# Side-chain variants of a minibinder against staphylococcal thermonuclease

The binder covers a patch of Staphylococcus aureus thermonuclease where β-strands meet a helix and its neighboring loops. Nonpolar side chains lie exposed on the strands, with lysines, a glutamate and several amides around them. All structures and binding outcomes described here are computational predictions, and none comes from an experiment.

Target sequence: SQTDNGVNRSGSEDPTVYSATSTKKLHKEPATLIKAIDGDTVKLMYKGQPMTFRLLLVDTPETKHPKKGVEKYGPEASAFTKKMVENANKIEVEFDKGQRTDKYGRGLAYIYADGKMVNEALVRQGLAKVAYVYKPNNTHEQLLRKSEAQAKKEKLNIWSEDNADSGQ

Starting binder, 72 residues: MLFRRYSREEKENIVRAFSEVAEDGPNPRRVRNLLKALFSPEIVAEIERRFGSAEELASKEGLRKFIEEVRR

A model of the two together, with the target as the first chain:
């Protein structure tokens, strides 16, 4: 018969004691759309407070940047995010393992519309690049880079001939 | 007053959210979702009785009147 894992000081190594690696799962929390601001920025009601959220790990072309003005595909990225969040029956935010807000007070999150990650959807359509990857807020980095690679292969939007590595 | 049991901070958050919806271009689904997120079903029903359905409330004038009541 086997003994329980109580006090065990024997020389044999129990693999569960030394190899135990918990994969901490991130948690999705409900939120409600107030408005879409830009391709990578939305304002949500979260736990009773209006809060601006910046999508983790992505950068969409700008539409309202004071210096850059309106960048190519900025309006398309903004429209894509707006449509996705406005059509959703359920919006959720998923904070990563690190800092939950930036210095401007924006929430840093992966955002889901009816279970579909907006961050990934933008990248998959070539409407955002993987960017601003700072540990430990990088849990979904590999997922997003796979989507970016596919968008590049399909030459979608940002990755089309006029915009791929030969241009902006 | 319908919102007297709400704190000043809660009322300010409600006002800010609906003011931004009004400025952005009111949409019945967005209004309905915010009402459900912020209020119990009983209060949502009373809001709808006083201010109309989400379709009627989702106009600049409808939201303006609602916001004024929250501020009272």
């Amino acid at each position: 018969s086997q003994t329980d894992n109580g006090v065990n000081r024997s020389g044999s190594e129990d693999p569960t004691v030394y190899s135990a690696t918990s994969t901490k799962k991130l948690h999705k929390e409900p939120a409600t759309l107030i408005k879409a601001i830009d391709g990578d920025t939305v304002k949500l009601m979260y736990k009773g407070q209006p809060m601006t959220f910046r999508l983790l790990l992505v950068d969409t072309p700008e539409t309202k940047h004071p210096k850059k003005g309106v960048e190519k595909y900025g309006p398309e990225a903004s429209a894509f995010t707006k449509k996705m969040v406005e059509n959703a029956n359920k919006i959720e935010v998923e904070f990563d393992k690190g800092q939950r807000t930036d210095k401007y007070g924006r929430g840093l999150a992966y955002i889901y519309a009816d279970g579909k990650m907006v961050n990934e959807a933008l990248v998959r359509q070539g409407l955002a690049k993987v960017a601003y990857v700072y540990k430990p807020n990088n849990t979904h980095e590999q997922l997003l880079r796979k989507s970016e690679a596919q968008a590049k292969k399909e030459k979608l939007n940002i990755w089309s001939e006029d915009n791929a590595d030969s241009g902006q | 007053m319908l919102f007297r049991r709400y704190s000043r901070e809660e009322k300010e958050n409600i006002v800010r959210a609906f003011s931004e919806v009004a400025e952005d271009g009111p949409n019945p689904r967005r209004v309905r979702n915010l009402l459900k997120a912020l209020f119990s079903p009983e209060i949502v029903a009373e809001i709808e009785r006083r201010f109309g359905s989400a379709e009627e409330l989702a106009s600049k004038e409808g939201l303006r009147k609602f916001i004024e009541e929250v501020r009272r």

The binder's first helix runs past target Gln49, Pro50, Lys43, Ile34, Lys35 and Lys82. Its second helix lies against target Thr32, Leu33, Ile34 and Met45 and reaches the stretch from Glu86 to Asn89. Each design is made from, and compared with, the best one so far, called the incumbent. Edits always refer to the binder and are carried forward only where stated.

Design 1. E20A/R30M removes two charges. Binder Glu20 forms salt bridges with target Lys35 and Lys43, while binder Arg30 rests on target Leu33 and Ile34, hydrogen-bonds to the Ile34 backbone and pairs with Glu86. The calculation strongly disfavors the design. Ala20 scarcely reaches the target, and Met30 lies against target Leu33 and Glu86. Losing the acid between the lysines is a plausible cost, even with binder Glu23 now pairing with Lys35, but the two edits cannot be separated.

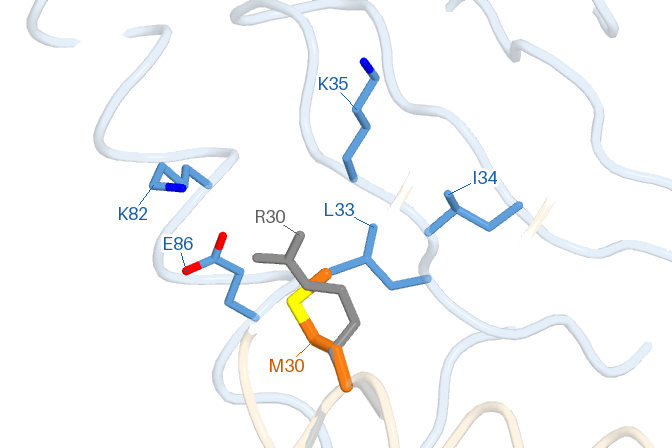
R30M, with the old side chain in gray, the new one in orange, and target Leu33, Ile34, Lys35, Lys82 and Glu86 in blue. Each close-up shows one of several predicted models, with close polar atoms joined by dashes; only those that persist from model to model count as bonds in the text.

Design 2. V21L/R30Q enlarges a valine that sits on target Ile34 and puts a neutral amide in place of the arginine paired with target Glu86. This combination is disfavored. Both new side chains only graze the target, and binder Glu20 loses its salt bridge to target Lys35. A looser fit around Ile34 may be responsible, through either edit.

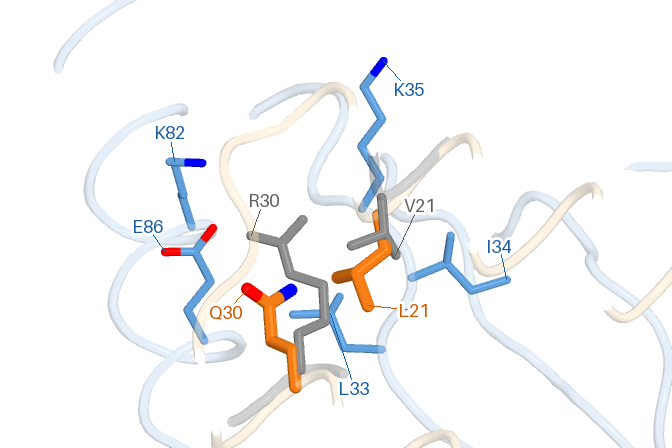
V21L and R30Q beside target Leu33, Ile34, Lys35 and Glu86.

Design 3. R29L/R30M replaces both Arg30 and its neighbor Arg29, which hydrogen-bonds to target Asn89 and to the backbone of Asn87 and Ala88. The calculation disfavors the pair. Leu29 touches target Asn87 and Met30 touches target Leu33 and Glu86, but the arginines' polar bonds are gone. A new hydrogen bond from binder Arg32 to target Asn89 apparently does not make up the difference.

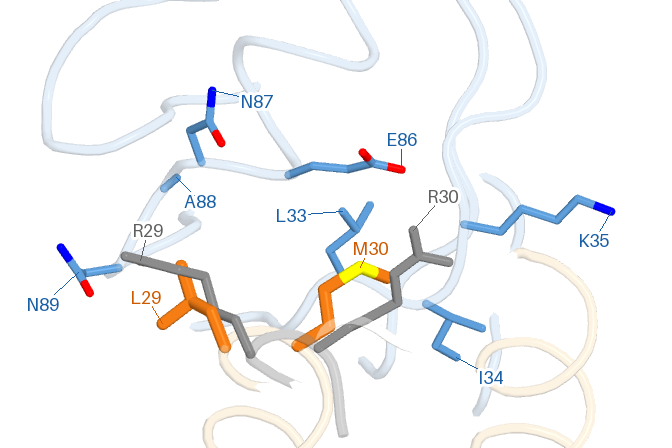
R29L and R30M with target Leu33, Glu86, Asn87, Ala88 and Asn89.

Design 4. R16L puts leucine in place of an arginine that leans on target Pro50. The calculation is indifferent, and the starting binder remains the incumbent. Leu16 keeps the proline contact, which suggests that a nonpolar side chain can supply what the arginine offers here.

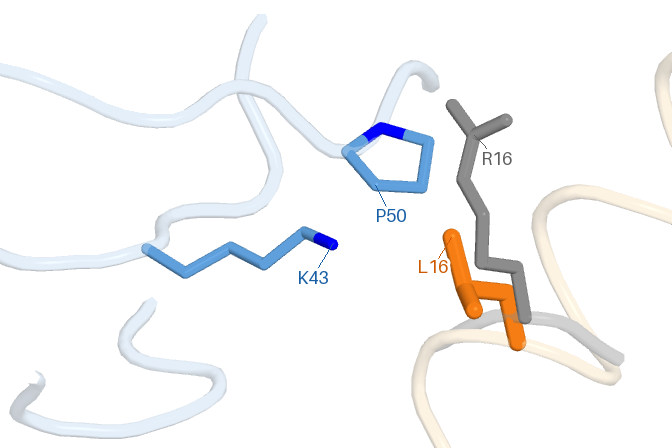
R16L near target Lys43 and Pro50.

Design 5. D24N/N33M neutralizes binder Asp24, which touches target Lys35 and pairs with Lys82 while lying near the like-charged Glu86. It also replaces binder Asn33, which only brushes target Thr32 and Ala88. The result is heavily disfavored. The binder cannot be placed reliably, so there are no new contacts to interpret. The lost charge is one possible cause and the methionine another.

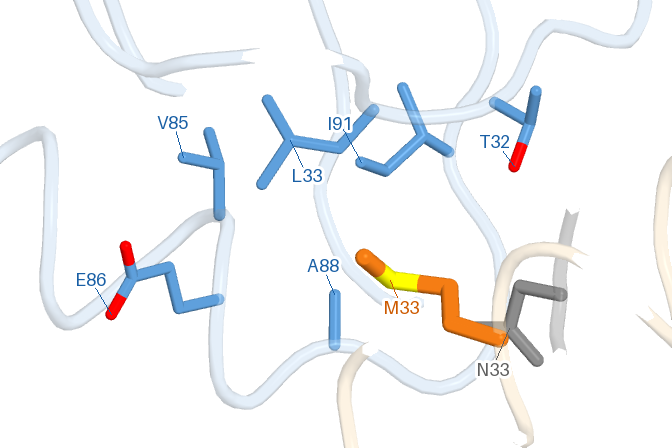
N33M among target Thr32, Leu33, Glu86 and Ala88.

Design 6. R16W/D24W places tryptophans at the positions that touch target Pro50 and pair with target Lys82. The calculation disfavors this by a wide margin and gives no dependable arrangement of the complex. Added bulk at either site, or the missing acid, could account for it.

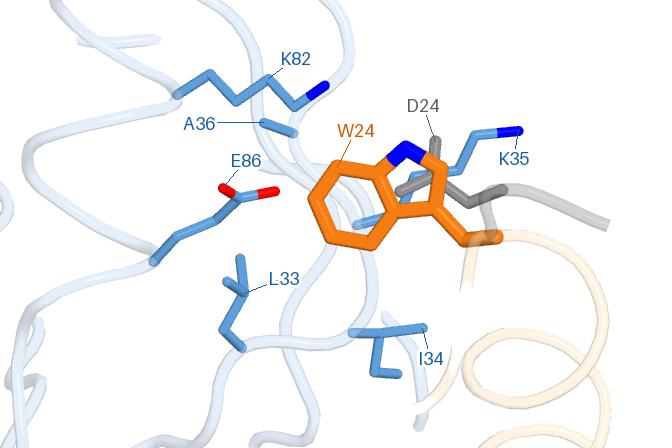
D24W with target Ile34, Lys35, Lys82 and Glu86.

Design 7. D24A alone trims the aspartate beside target Lys35 and Lys82 to a methyl group. It is strongly disfavored, and the binder's placement is uncertain. With no second edit involved, this shows that Asp24 matters to the prediction. Its attraction to the lysine-rich surface probably outweighs any repulsion from target Glu86.

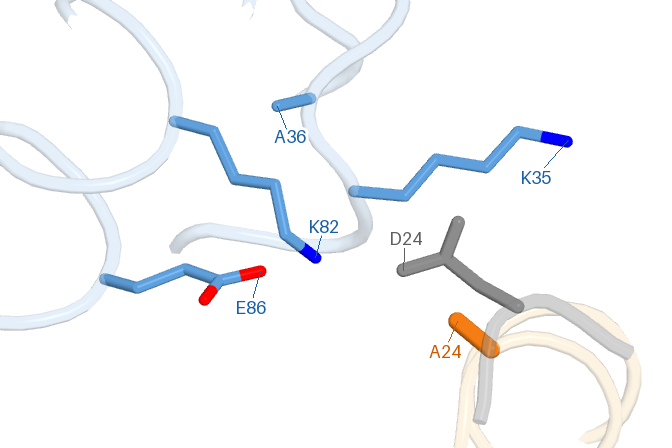
D24A beside target Lys35, Ala36, Lys82 and Glu86.

Design 8. N13S/R16W shortens binder Asn13, which hydrogen-bonds to the backbone of target Gly48 and lies against Gln49 and Pro50, and swaps the arginine on that same proline for tryptophan. The calculation sharply disfavors the design and yields no trustworthy pose. Serine may be too short to reach the loop, or tryptophan too large to fit next to it.

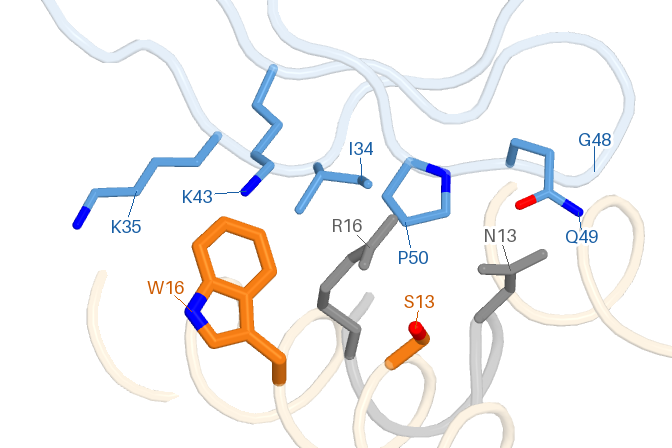
N13S and R16W near target Lys43, Gly48, Gln49 and Pro50.

Design 9. N33R/I67L changes the asparagine that skims target Thr32 and Ala88, along with a fourth-helix isoleucine that has no lasting target contact. This design is strongly disfavored. Arg33 gains hydrogen bonds to target Asn89 and the Ala88 backbone, but on the binder's first helix Asn13, Arg16 and Glu20 lose their respective links to target Gly48, Pro50 and Lys35. Either edit might shift how the helices sit, so that a local gain comes with losses elsewhere.

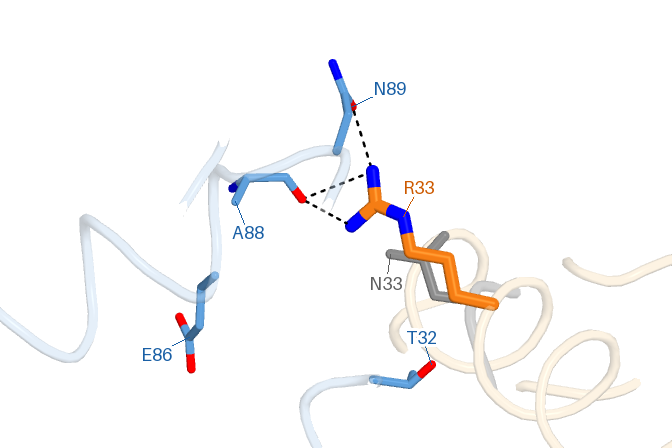
N33R with target Thr32, Glu86, Ala88 and Asn89.

Design 10. R16E reverses the charge of the arginine resting on target Pro50. The calculation favors the edit, and this design becomes the incumbent. Glu16 still lies on the proline and adds a salt bridge to target Lys43. Since simply removing the positive charge in design 4 makes no clear difference, the gain probably comes from the new charge pair.

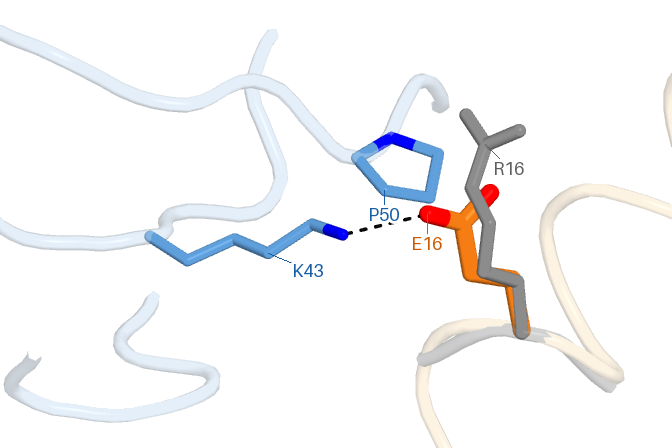
R16E next to target Lys43 and Pro50.

Design 11. E20D/A22R shortens the acid that pairs with target Lys35 and Lys43 and replaces an alanine with no regular target contact. The design is favored, and both edits join R16E in the incumbent. Asp20 keeps both salt bridges and now fits against target Ile34 and Lys35 as well as Lys43, while Arg22 stays off the interface. The shorter acid may sit more snugly, although an indirect effect of Arg22 cannot be excluded.

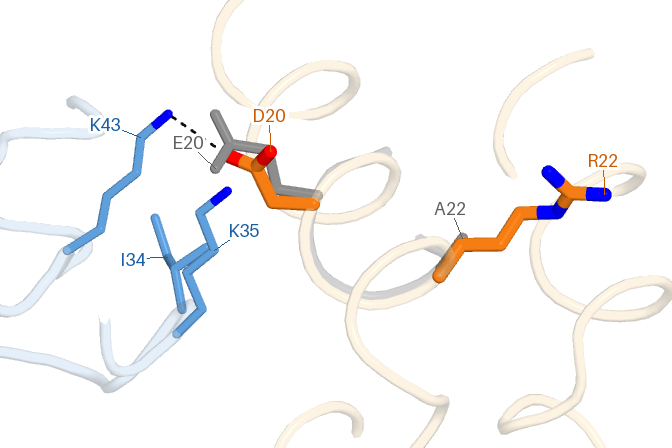
E20D and A22R with target Ile34, Lys35 and Lys43.

Design 12. L34M gives a longer, more flexible side chain to the binder position lying on target Thr32 and Met45. The calculation disfavors it. Met34 keeps those contacts and also reaches target Ile34, but binder Val21 comes off that isoleucine and binder Asn13 loses hold of target Gly48 and Gln49. The methionine seems to gain its contact at the expense of the first helix.

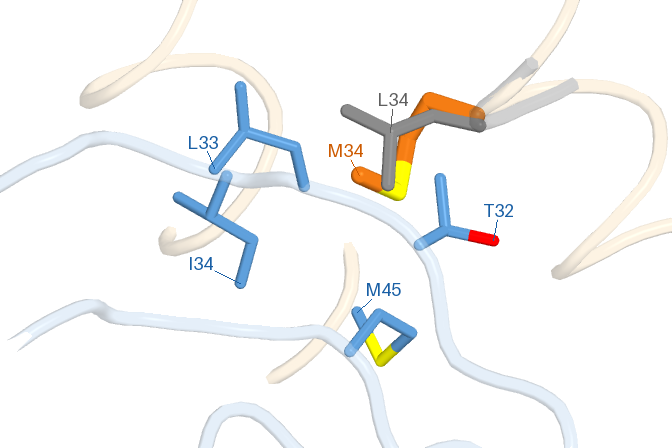
L34M against target Thr32, Leu33, Ile34 and Met45.

Design 13. E16W/R29H replaces the glutamate on target Lys43 and Pro50 and the arginine bonded to target Asn87, Ala88 and Asn89. The outcome is heavily disfavored, with no reliable pose to inspect. Tryptophan cannot form the salt bridge and histidine lacks arginine's reach, so both helices may lose support.

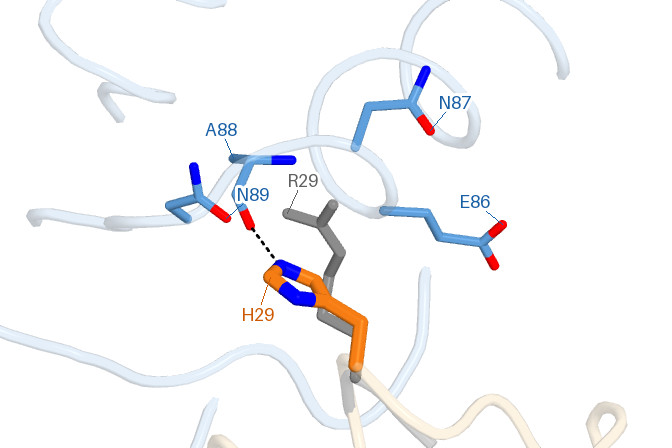
R29H beside target Glu86, Asn87, Ala88 and Asn89.

Design 14. D24H/R30Y puts rings in place of the aspartate paired with target Lys82 and the arginine paired with target Glu86. The calculation strongly disfavors the combination. His24 touches target Lys35 without bridging to Lys82, and Tyr30 covers target Leu33 and Ile34 and hydrogen-bonds to Glu86. Binder Val21 also leaves target Ile34. Design 7 makes the loss of Asp24 a likely contributor, while the tyrosine's share is unknown.

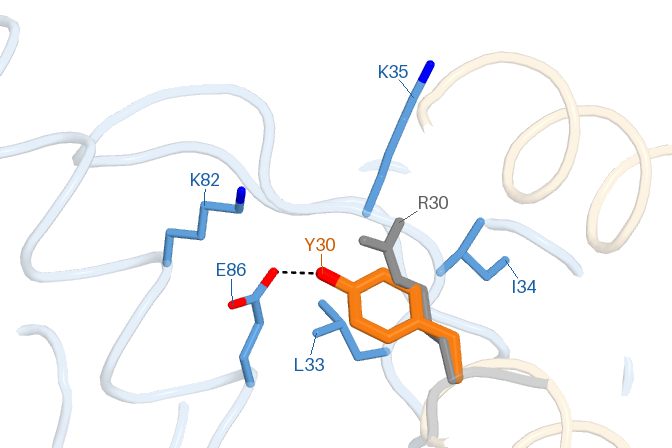
R30Y near target Leu33, Ile34, Lys82 and Glu86, with the old binder superimposed on the new pose.

Design 15. M1G/R30I changes the binder's first residue, which has no persistent target contact, and Arg30, which bonds to target Glu86 and the Ile34 backbone but lies near the positive Lys82. The calculation favors this design, and both edits pass into the incumbent. Ile30 simply rests on target Leu33, and Gly1 finds no stable partner. A compact nonpolar side chain may help by easing repulsion from Lys82. However, the methionine, glutamine and tyrosine designs also remove that charge and are disfavored, each alongside another edit, so the contacts do not fully explain the gain.

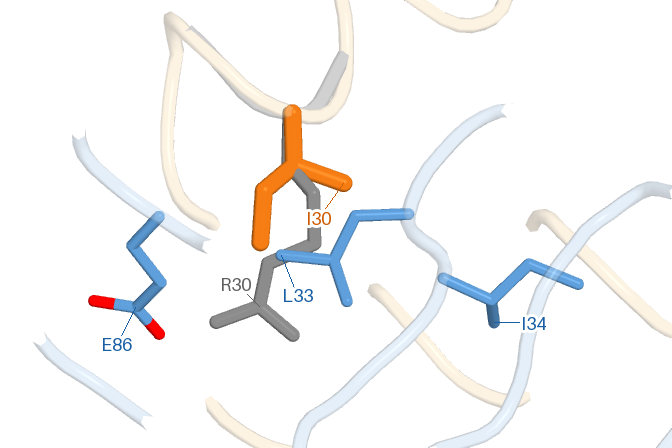
R30I near target Leu33, Ile34 and Glu86, with the old binder superimposed on the new pose.

Design 16. E16R/N33R restores arginine at the position paired with target Lys43 and lengthens the asparagine at the edge of target Thr32 and Ala88. The design is neither favored nor disfavored, so the incumbent stands. Arg16 keeps target Pro50 but brings a like charge near Lys43, while Arg33 hydrogen-bonds to target Asn89 and the backbone of Glu86 and Ala88. A loss at one site and a gain at the other may cancel.

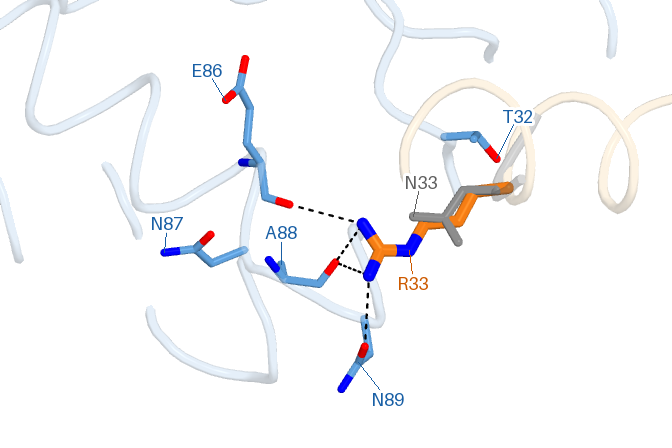
N33R among target Thr32, Glu86, Asn87, Ala88 and Asn89.

Design 17. E9T replaces a glutamate that, in the incumbent, makes only glancing contact with target Gln49. The calculation shows no real preference, and the edit is not kept. Thr9 has no sustained target contact, as would suit a peripheral position. Binder Asp24 also loses its salt bridge to target Lys82 without evident cost, so that single pairing may not be the whole of the aspartate's value.

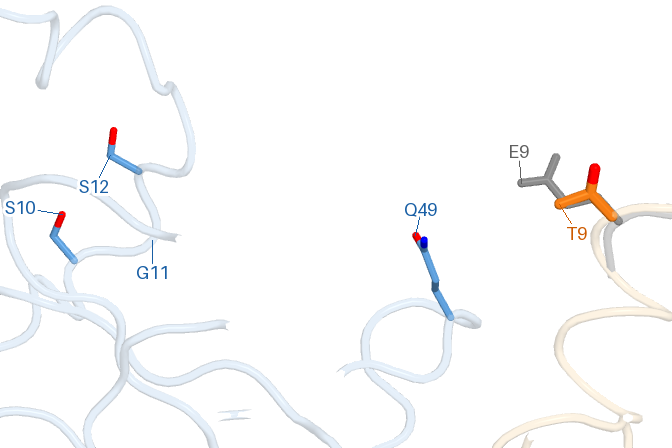
E9T with target Ser10, Gly11, Ser12 and Gln49.

Design 18. A17L/D20Y enlarges both the alanine on target Ile34 and the aspartate between target Lys35 and Lys43. It is disfavored by a large margin. Leu17 spreads over target Ile34, Met45 and Pro50, and Tyr20 lies on Ile34 and Lys43. The salt bridges from position 20 disappear, as does the one from binder Glu16. Broader nonpolar contact apparently cannot replace these charge pairs, though crowding by the leucine could also contribute.

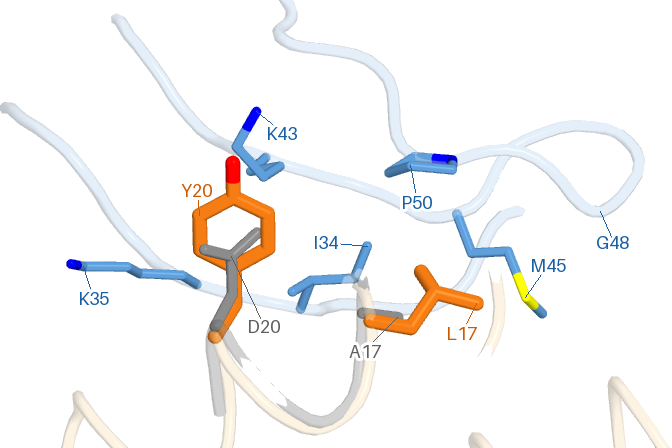
A17L and D20Y against target Ile34, Lys35, Lys43, Met45 and Pro50.

The best design overall is design 15, which carries M1G/R16E/E20D/A22R/R30I. The calculation strongly favors it over the starting binder and predicts its interface with confidence.

Final sequence: GLFRRYSREEKENIVEAFSDVREDGPNPRIVRNLLKALFSPEIVAEIERRFGSAEELASKEGLRKFIEEVRR

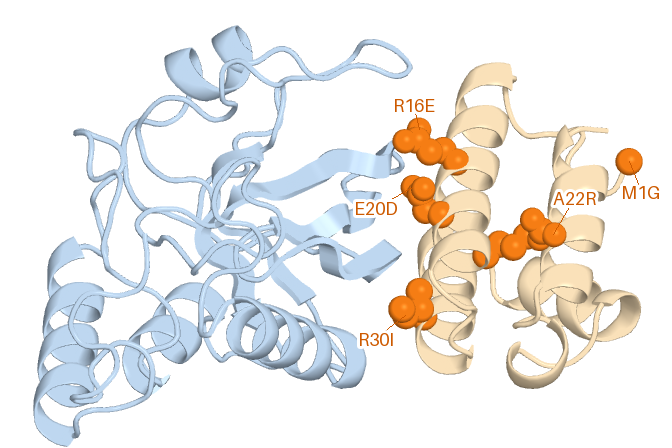
The whole final complex, with the target in pale blue, the binder in pale orange and the side chains that differ from the start as orange spheres.

Against this target, the predictions favor a row of acids on the binder's first helix facing the lysines. Binder Glu16 pairs with target Lys43, binder Asp20 with target Lys35 and Lys43, and binder Asp24 with target Lys82. Single edits support the acids at 16 and 24, while the case for aspartate at 20 rests on paired edits.

Next to this row, the favored designs use small or medium nonpolar side chains. Binder Ala17 and Val21 sit on target Ile34, and binder Leu34, Ala37 and Leu38 together cover target Thr32, Ile34 and Met45. Binder position 30 needs no charge, as isoleucine on target Leu33 serves in the best design. Hydrogen bonds mark the two ends of the site, from binder Asn13 to the backbone of target Gly48 and from binder Arg29 to target Asn87 and Asn89. Every favored design keeps both residues, though neither is edited alone.

The predictions argue against removing the acid at binder position 20 or 24, and against methionine at 34. Every design that puts an aromatic ring into the interface is strongly disfavored, although each carries two edits. An added contact is no sure sign of better predicted binding, especially when the first helix loses its own contacts in exchange.